# A minibinder against an ArnR1-like winged helix-turn-helix domain

Target, from a Candidatus Bathyarchaeota archaeon: MVRRAKRSRYDIYADVLDAIRRNAPCTLTRASYGARMPLDRAREVVRKLLGAGLIDVVLIGGRRHYVLTPRGAEFLELYRRLKALLAPIERSH

Starting binder, 94 residues: MARERLSEREVERVIERAKRLARRGRWREVIRALRRMSVPALLASIAEIGREGIPGFGDVDDALLDELMEEGRYPTEEDLRRARRIVRRRARRR

The predicted pose of the binder on its target:
């Protein structure tokens, strides 16, 4: 019995960005929990988002925290429109 | 890159070919066909093929997004507008 639909890569990126936005400045652990994924996966996604310039790191008390860059906020906004583009309209077909 | 070389007619042919390949589960060929296109055409293709609900297509989404991220080719607002136009035009013609 499967209760959760598999998330696409786009959904995963958006979930992590949204978790970081909601919890900014956000620790990796908070991002992992907020995006509903194991810590190892969250670390990998955060690494890709950092490399792409969608998030940035700040040190608070010597600990790494993440925040969205302006580009990351733009991606999150565009993701919603991308998702709507991909969603079928049942009454259309 | 030759993304601007494809006419509207050529884009439509690539989309139809990608749909046939996807229905047969030939995922490497789907990726190869779609990566040639501009970002708007790529997004329109993903949207159209995704609506067919073909099992396994989600992995193609993942691969294509990873390629865009590695290349710094994030979708822009203009890309999304163009993609919507392609999707709507194809729906009207058929």
């Amino acid at each position: 019995m499967v209760r959760r639909a598999k998330r696409s890569r786009y959904d995963i990126y958006a979930d992590v960005l949204d978790a970081i936005r909601r919890n900014a400045p956000c620790t990796l652990t908070r991002a992992s929990y907020g995006a509903r994924m194991p810590l190892d996966r969250a670390r990998e996604v955060v690494r890709k988002l950092l490399g792409a310039g969608l998030i940035d790191v700040v040190l608070i008390g010597g600990r790494r925290h993440y925040v969205l860059t302006p580009r990351g906020a733009e991606f999150l906004e565009l993701y919603r429109r991308l998702k709507a583009l991909l969603a079928p309209i049942e009454r259309s077909h | 890159m030759a993304r601007e070389r494809l006419s509207e007619r050529e884009v439509e042919r690539v989309i139809e070919r990608a749909k046939r390949l996807a229905r047969r589960g030939r995922w490497r060929e789907v990726i190869r066909a779609l990566r040639r296109m501009s970002v708007p055409a790529l997004l329109a293709s993903i949207a159209e093929i995704g609506r067919e609900g073909i099992p396994g297509f989600g992995d193609v989404d993942d691969a294509l997004l990873d390629e865009l991220m590695e290349e710094g080719r994030y979708p822009t607002e203009e890309d999304l507008r163009r993609a919507r136009r392609i999707v709507r035009r194809r729906a009207r013609r058929r």

The site had two parts. Binder helix 4 began against target R9, Y10 and Y13, while helices 3 and 5 met a leucine-rich stretch containing target L78, L82, L85 and L86. All structures and binding outcomes here were computed, and none came from measurement. Each round made replacements in the parent sequence, meaning the best design up to that point.

## Helix 4 and its neighbours

Round 1 tested L65→W/D66→T/L80→F. Binder L65 had rested on target R9 and Y10, and L80 on target L78 and L82. D66 had formed salt bridges with target R9 and K48 and a hydrogen bond with Y13. Compared with the parent sequence, the variant showed a predicted loss of affinity. It had no reliable pose; added bulk or the missing acid could have been responsible.

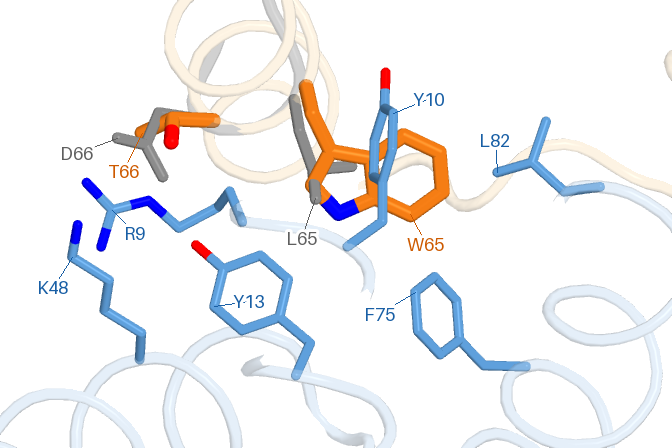
L65→W/D66→T overlaid on the earlier pose near target R9, Y10, Y13 and K48, with old side chains gray, new ones orange and target residues blue. Only one of the repeated predictions is pictured each time, with dashes for its possible hydrogen bonds; the text counts only contacts that most of the models share.

Round 2 tested I46→V/A47→S/L65→E. Binder I46 and A47 had both touched target L86, and L65 target R9 and Y10. This form was predicted to perform worse than the parent sequence. Its placement was uncertain, perhaps because the replacements reduced hydrophobic surface at both parts of the site.

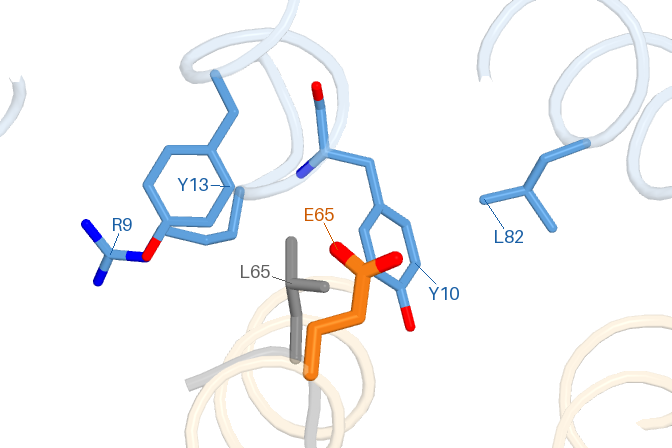
L65→E overlaid on the earlier pose near target R9, Y10 and Y13.

Round 3 combined D66→N/Y74→E/L80→Y. Binder D66 had paired with target R9 and K48, Y74 had leaned on target R71, and L80 on target L78 and L82. The modelling left this binder less able to bind. No dependable pose emerged, and no single replacement could be blamed.

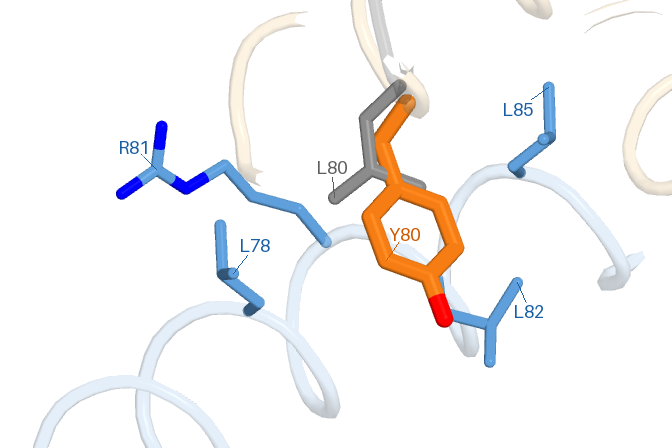
L80→Y overlaid on the earlier pose near target L78, R81, L82 and L85.

Round 4 combined D66→N/E70→D/Y74→W. Binder D66 and Y74 had the contacts just described, and E70 had no stable partner. Relative to the parent sequence, the variant showed a predicted gain in affinity, and all three replacements were carried forward. In a shifted pose, N66 lay against target R9 and hydrogen-bonded to the Y10 backbone, while D70 formed a salt bridge with R9. W74 reached target Y10, F75 and L82. Its broad ring plausibly joined the two parts of the site, though the three effects were not separated.

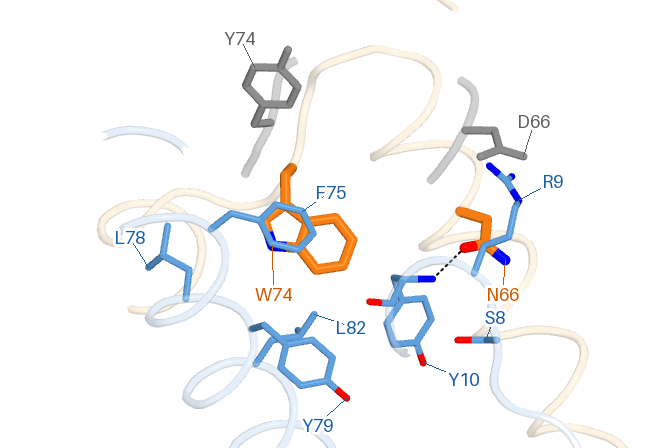
Y74→W/D66→N beside target R9, Y10, F75 and L82.

## The loop and the hydrophobic contacts

Round 5 made only W74→T, removing the ring that sat on target Y10, F75 and L82. This form was expected to perform worse than the parent sequence. It could not be placed with confidence, probably because threonine was too small and polar to cover that surface.

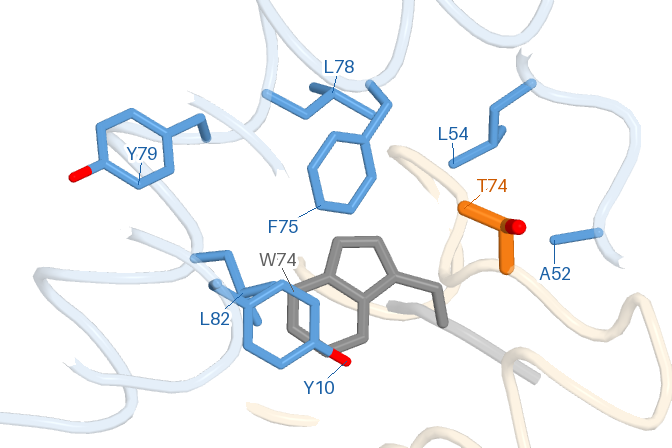
W74→T near target Y10, F75 and L82.

Round 6 tested A47→I/M69→I/L80→V. Binder A47 had grazed target L85 and L86, M69 had lain across target R9, Y10, Y13 and F75, and L80 had touched target L82. The variant was predicted to be far less able to bind and had no reliable pose. All three new residues were hydrophobic but β-branched, so shape or helix stability may have suffered.

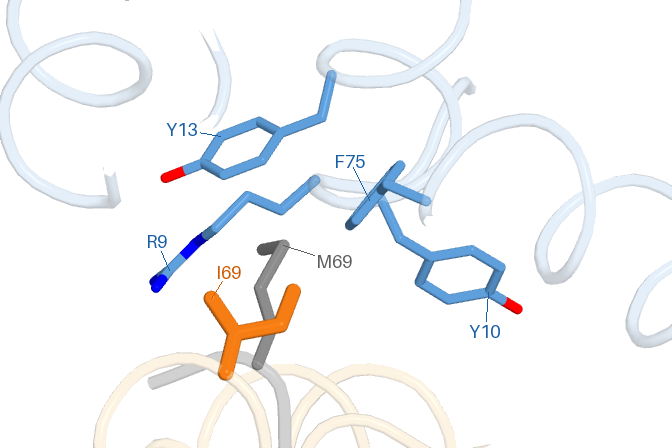
M69→I near target R9, Y10, Y13 and F75.

Round 7 tested G58→T/W74→I/E77→I. Binder G58 had no stable partner, W74 covered target Y10, F75 and L82, and E77 formed a salt bridge with target R81. The computed loss of affinity relative to the parent sequence was large. The pose was unresolved, plausibly through losing both the ring and the charge pair.

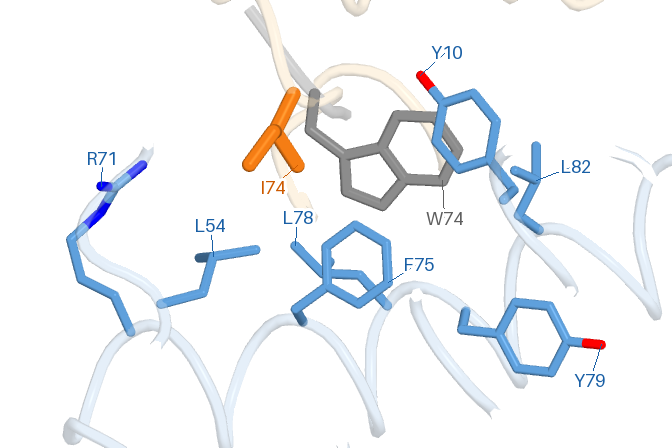
W74→I near target Y10, F75 and L82.

Round 8 made only L43→W, at a helix 3 leucine that had rested on target L82 and L85. This form was predicted to perform far worse than the parent sequence. No convincing pose was found, suggesting too little room for tryptophan here.

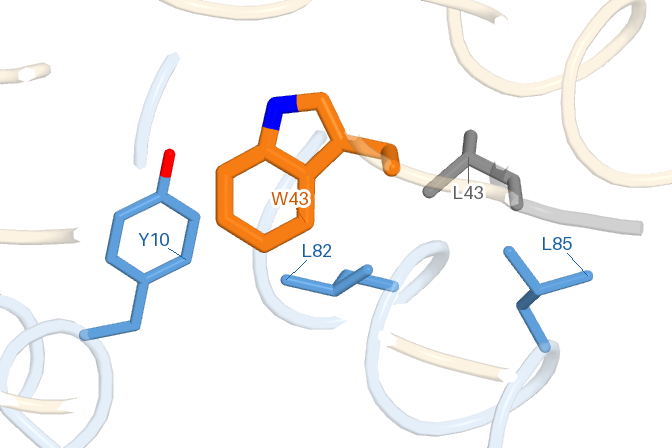
L43→W near target Y10, L82 and L85.

Round 9 made only W74→L, again at the ring on target Y10, F75 and L82. The modelling left the binder less able to bind. L74 kept target Y10 and F75 but lost L82, and the pose moved. New contacts, including backbone hydrogen bonds involving target R9 and Y10, did not compensate. As with threonine, the smaller side chain apparently could not span the patch.

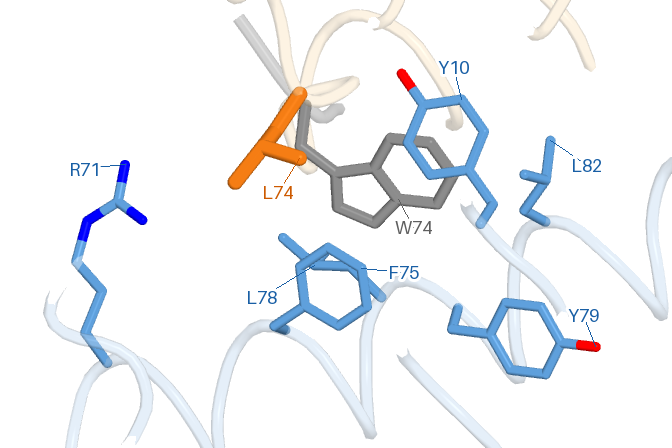
W74→L beside target Y10, F75 and L82.

## Helices 3 and 5

Round 10 combined W27→L/A47→K/E77→N. Binder W27 had no stable target contact, A47 only brushed target L85 and L86, and E77 paired with target R81. The variant showed a predicted gain in affinity and became the parent sequence. K47 lay along target L85 and L86 and hydrogen-bonded to the backbone of L85 and A87. N77 hydrogen-bonded to target R81, W74 added target L78, and L27 still had no steady partner. Lysine may have suited this helix end by offering hydrocarbon to the leucines and an amine to backbone carbonyls, but it was not tested alone.

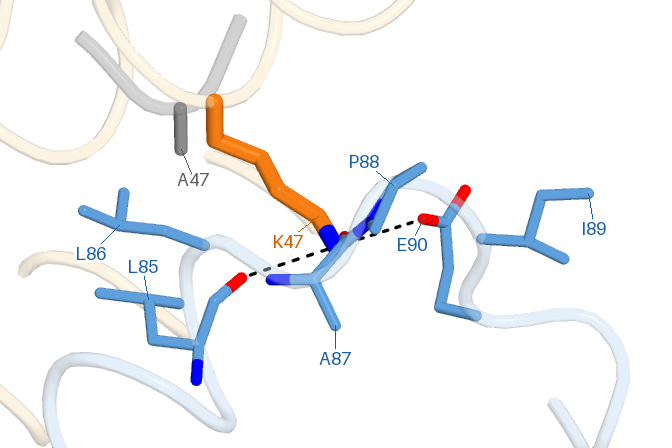
A47→K beside target L85, L86 and A87.

Round 11 tested P75→K/A83→S/R84→M. The old residues had made only glancing contacts: P75 with target L78, A83 with target L85, and R84 with target R81 and L85. This form was expected to perform far worse than the parent sequence and lacked a trustworthy pose. Such light contacts did not explain the result.

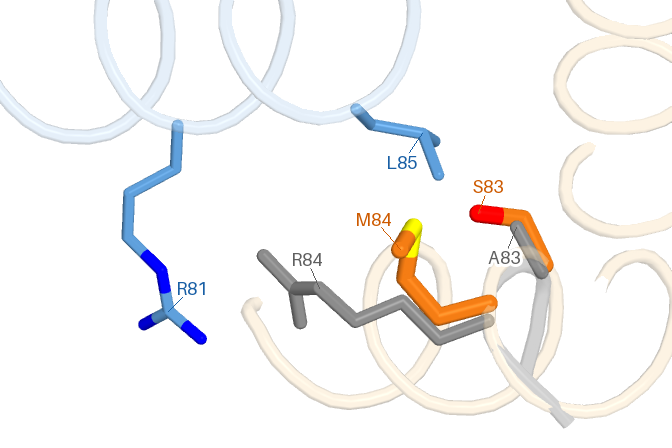
R84→M/A83→S overlaid on the earlier pose near target R81 and L85.

Round 12 tested K47→L/D61→I/P75→I. Binder K47 had held the end of the target helix, while D61 grazed target Y10 and P75 target L78. The variant was predicted to be far less able to bind. The pose shifted: L47 touched only target L85, I61 met target I89, and I75 met target Y10. W74 gained target Y13, A52 and L54, but binder L43 and I46 left the target leucines. Losing the lysine's hydrogen bonds may have helped loosen helix 3.

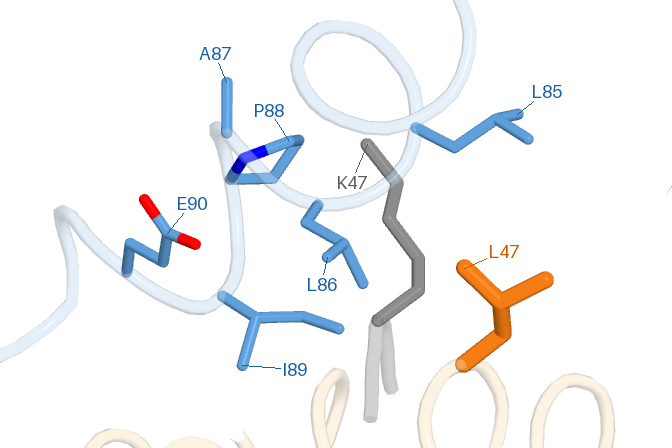
K47→L near target L85, L86 and A87.

Round 13 made only R90→L, at a helix 5 position with no stable target contact. Compared with the parent sequence, it showed a predicted gain in affinity and was kept. L90 had no steady partner either, so the contacts offered no explanation.

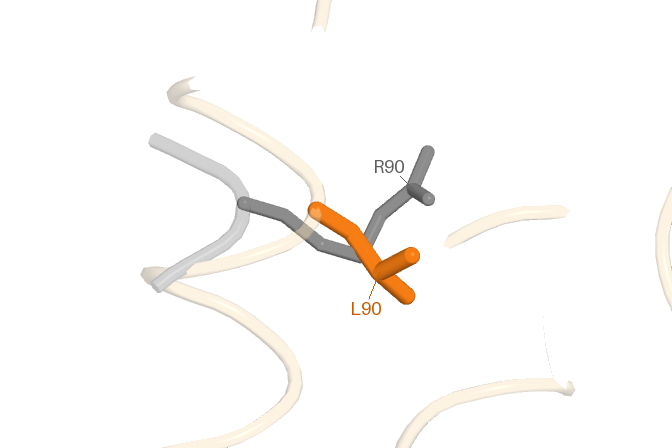
R90→L, with no target residue near enough to draw.

Round 14 made only L80→A, shortening a side chain that had rested on target R81 and L82. This form was predicted to perform far worse than the parent sequence, with no reliable pose. Alanine probably left a gap. Phenylalanine, tyrosine and valine had also appeared here in weaker-scoring combinations, consistent with a preference for leucine's shape.

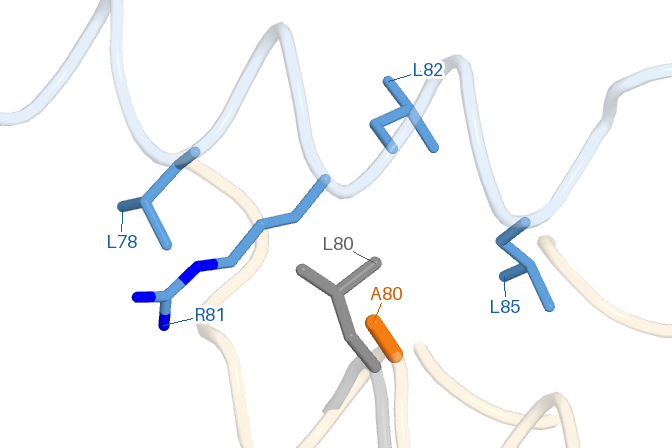
L80→A overlaid on the earlier pose near target R81 and L82.

## Charged positions around the site

Round 15 combined D70→R/W74→E/N77→D. Binder D70 had paired with target R9, W74 had covered target Y10, F75, L78, Y79 and L82, and N77 had hydrogen-bonded to target R81. The modelling left the binder far less able to bind, and its placement was uncertain. Arginine could have repelled target R9, and glutamate probably suited the hydrophobic patch poorly.

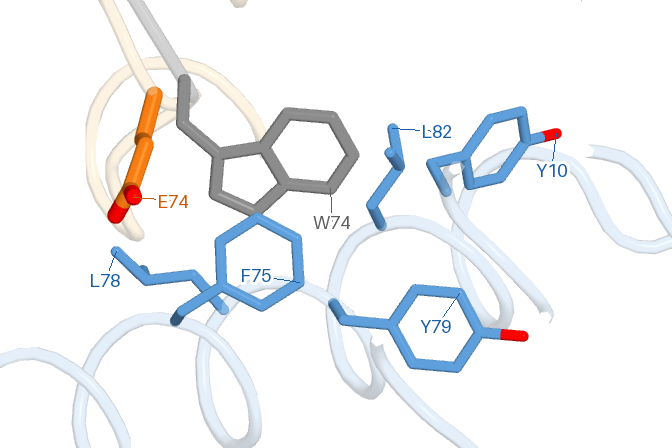
W74→E overlaid on the earlier pose near target Y10, F75, L78, Y79 and L82.

Round 16 made only D61→A, where the aspartate by then had no stable target contact. The variant showed a predicted gain in affinity and became the parent sequence. A61 had no steady partner, but neighbouring D62 now lay against target Y10 and hydrogen-bonded to it. Alanine may have steadied helix 4 without adding the bulk of the earlier isoleucine.

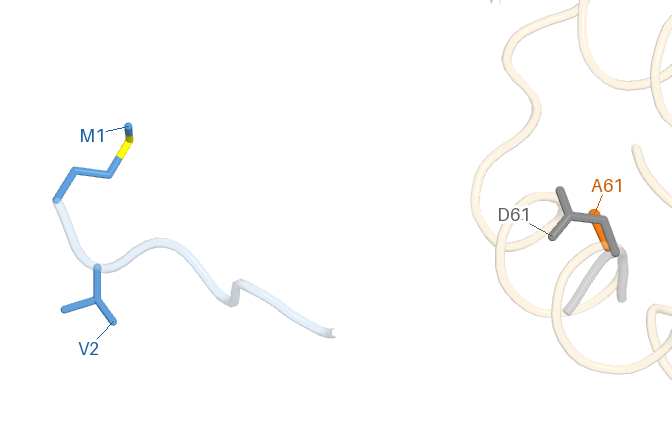
D61→A near target M1 and V2.

Round 17 made only D62→Y. Binder D62 had touched target S8 and hydrogen-bonded to Y10, though it sat near the like-charged target D11. This form was predicted to perform far worse than the parent sequence. Y62 kept only target S8. Binder N66 lost its hydrogen bonds to target S8 and Y10, and K47 lost target L86. The ring probably disturbed a polar network worth more than any relief from repulsion.

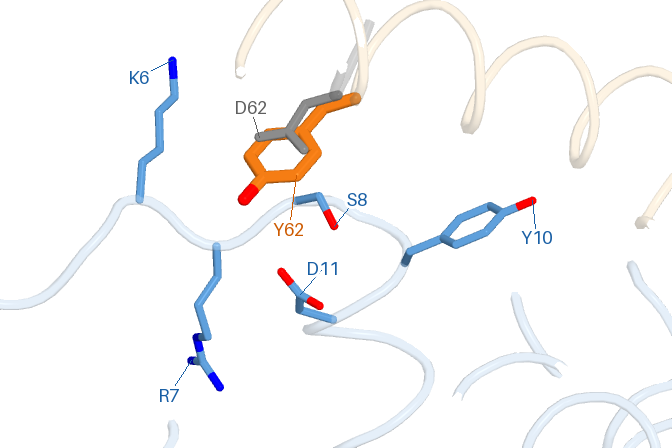
D62→Y near target S8, Y10 and D11.

## What the target wants

The best design came from round 16. It carried W27→L/A47→K/D61→A/D66→N/E70→D/Y74→W/E77→N/R90→L and was predicted to bind far better than the starting binder, with a confidently modelled interface.

Final binder: MARERLSEREVERVIERAKRLARRGRLREVIRALRRMSVPALLASIKEIGREGIPGFGDVADALLNELMDEGRWPTNEDLRRARRIVRRLARRR

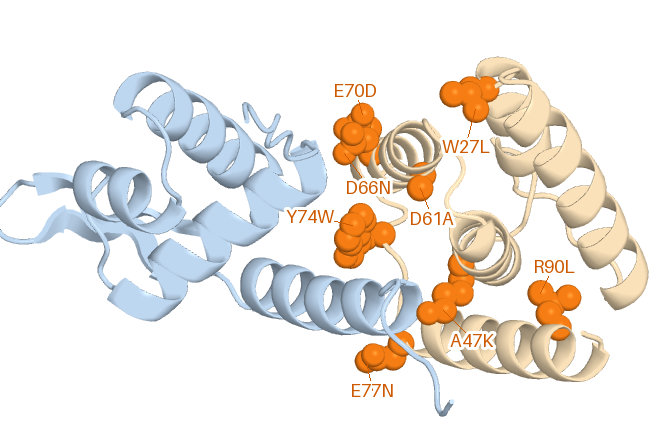
The final complex, with the target pale blue, the binder pale orange and side chains differing from the start as orange spheres.

The predictions favored a hydrophobic centre with polar edges. Single replacements supported tryptophan at binder 74, spanning target Y10, F75, L78, Y79 and L82, and leucine at 43 and 80 against target L82. They also supported aspartate at 62 beside target Y10 and, indirectly at the interface, alanine at 61 and leucine at 90.

Other preferences rested on combined replacements. Hydrophobic I46 met target L86, while L65 and M69 covered target Y10. At the edges, binder K47 bonded to the target backbone at L85 and A87, N66 bonded to target S8 and Y10, D70 countered target R9, and N77 bonded to target R81.

The predictions argued against shrinking binder 74 or 80, putting bulky rings at 43 or 62 and, less certainly, facing target R9 with a positive charge.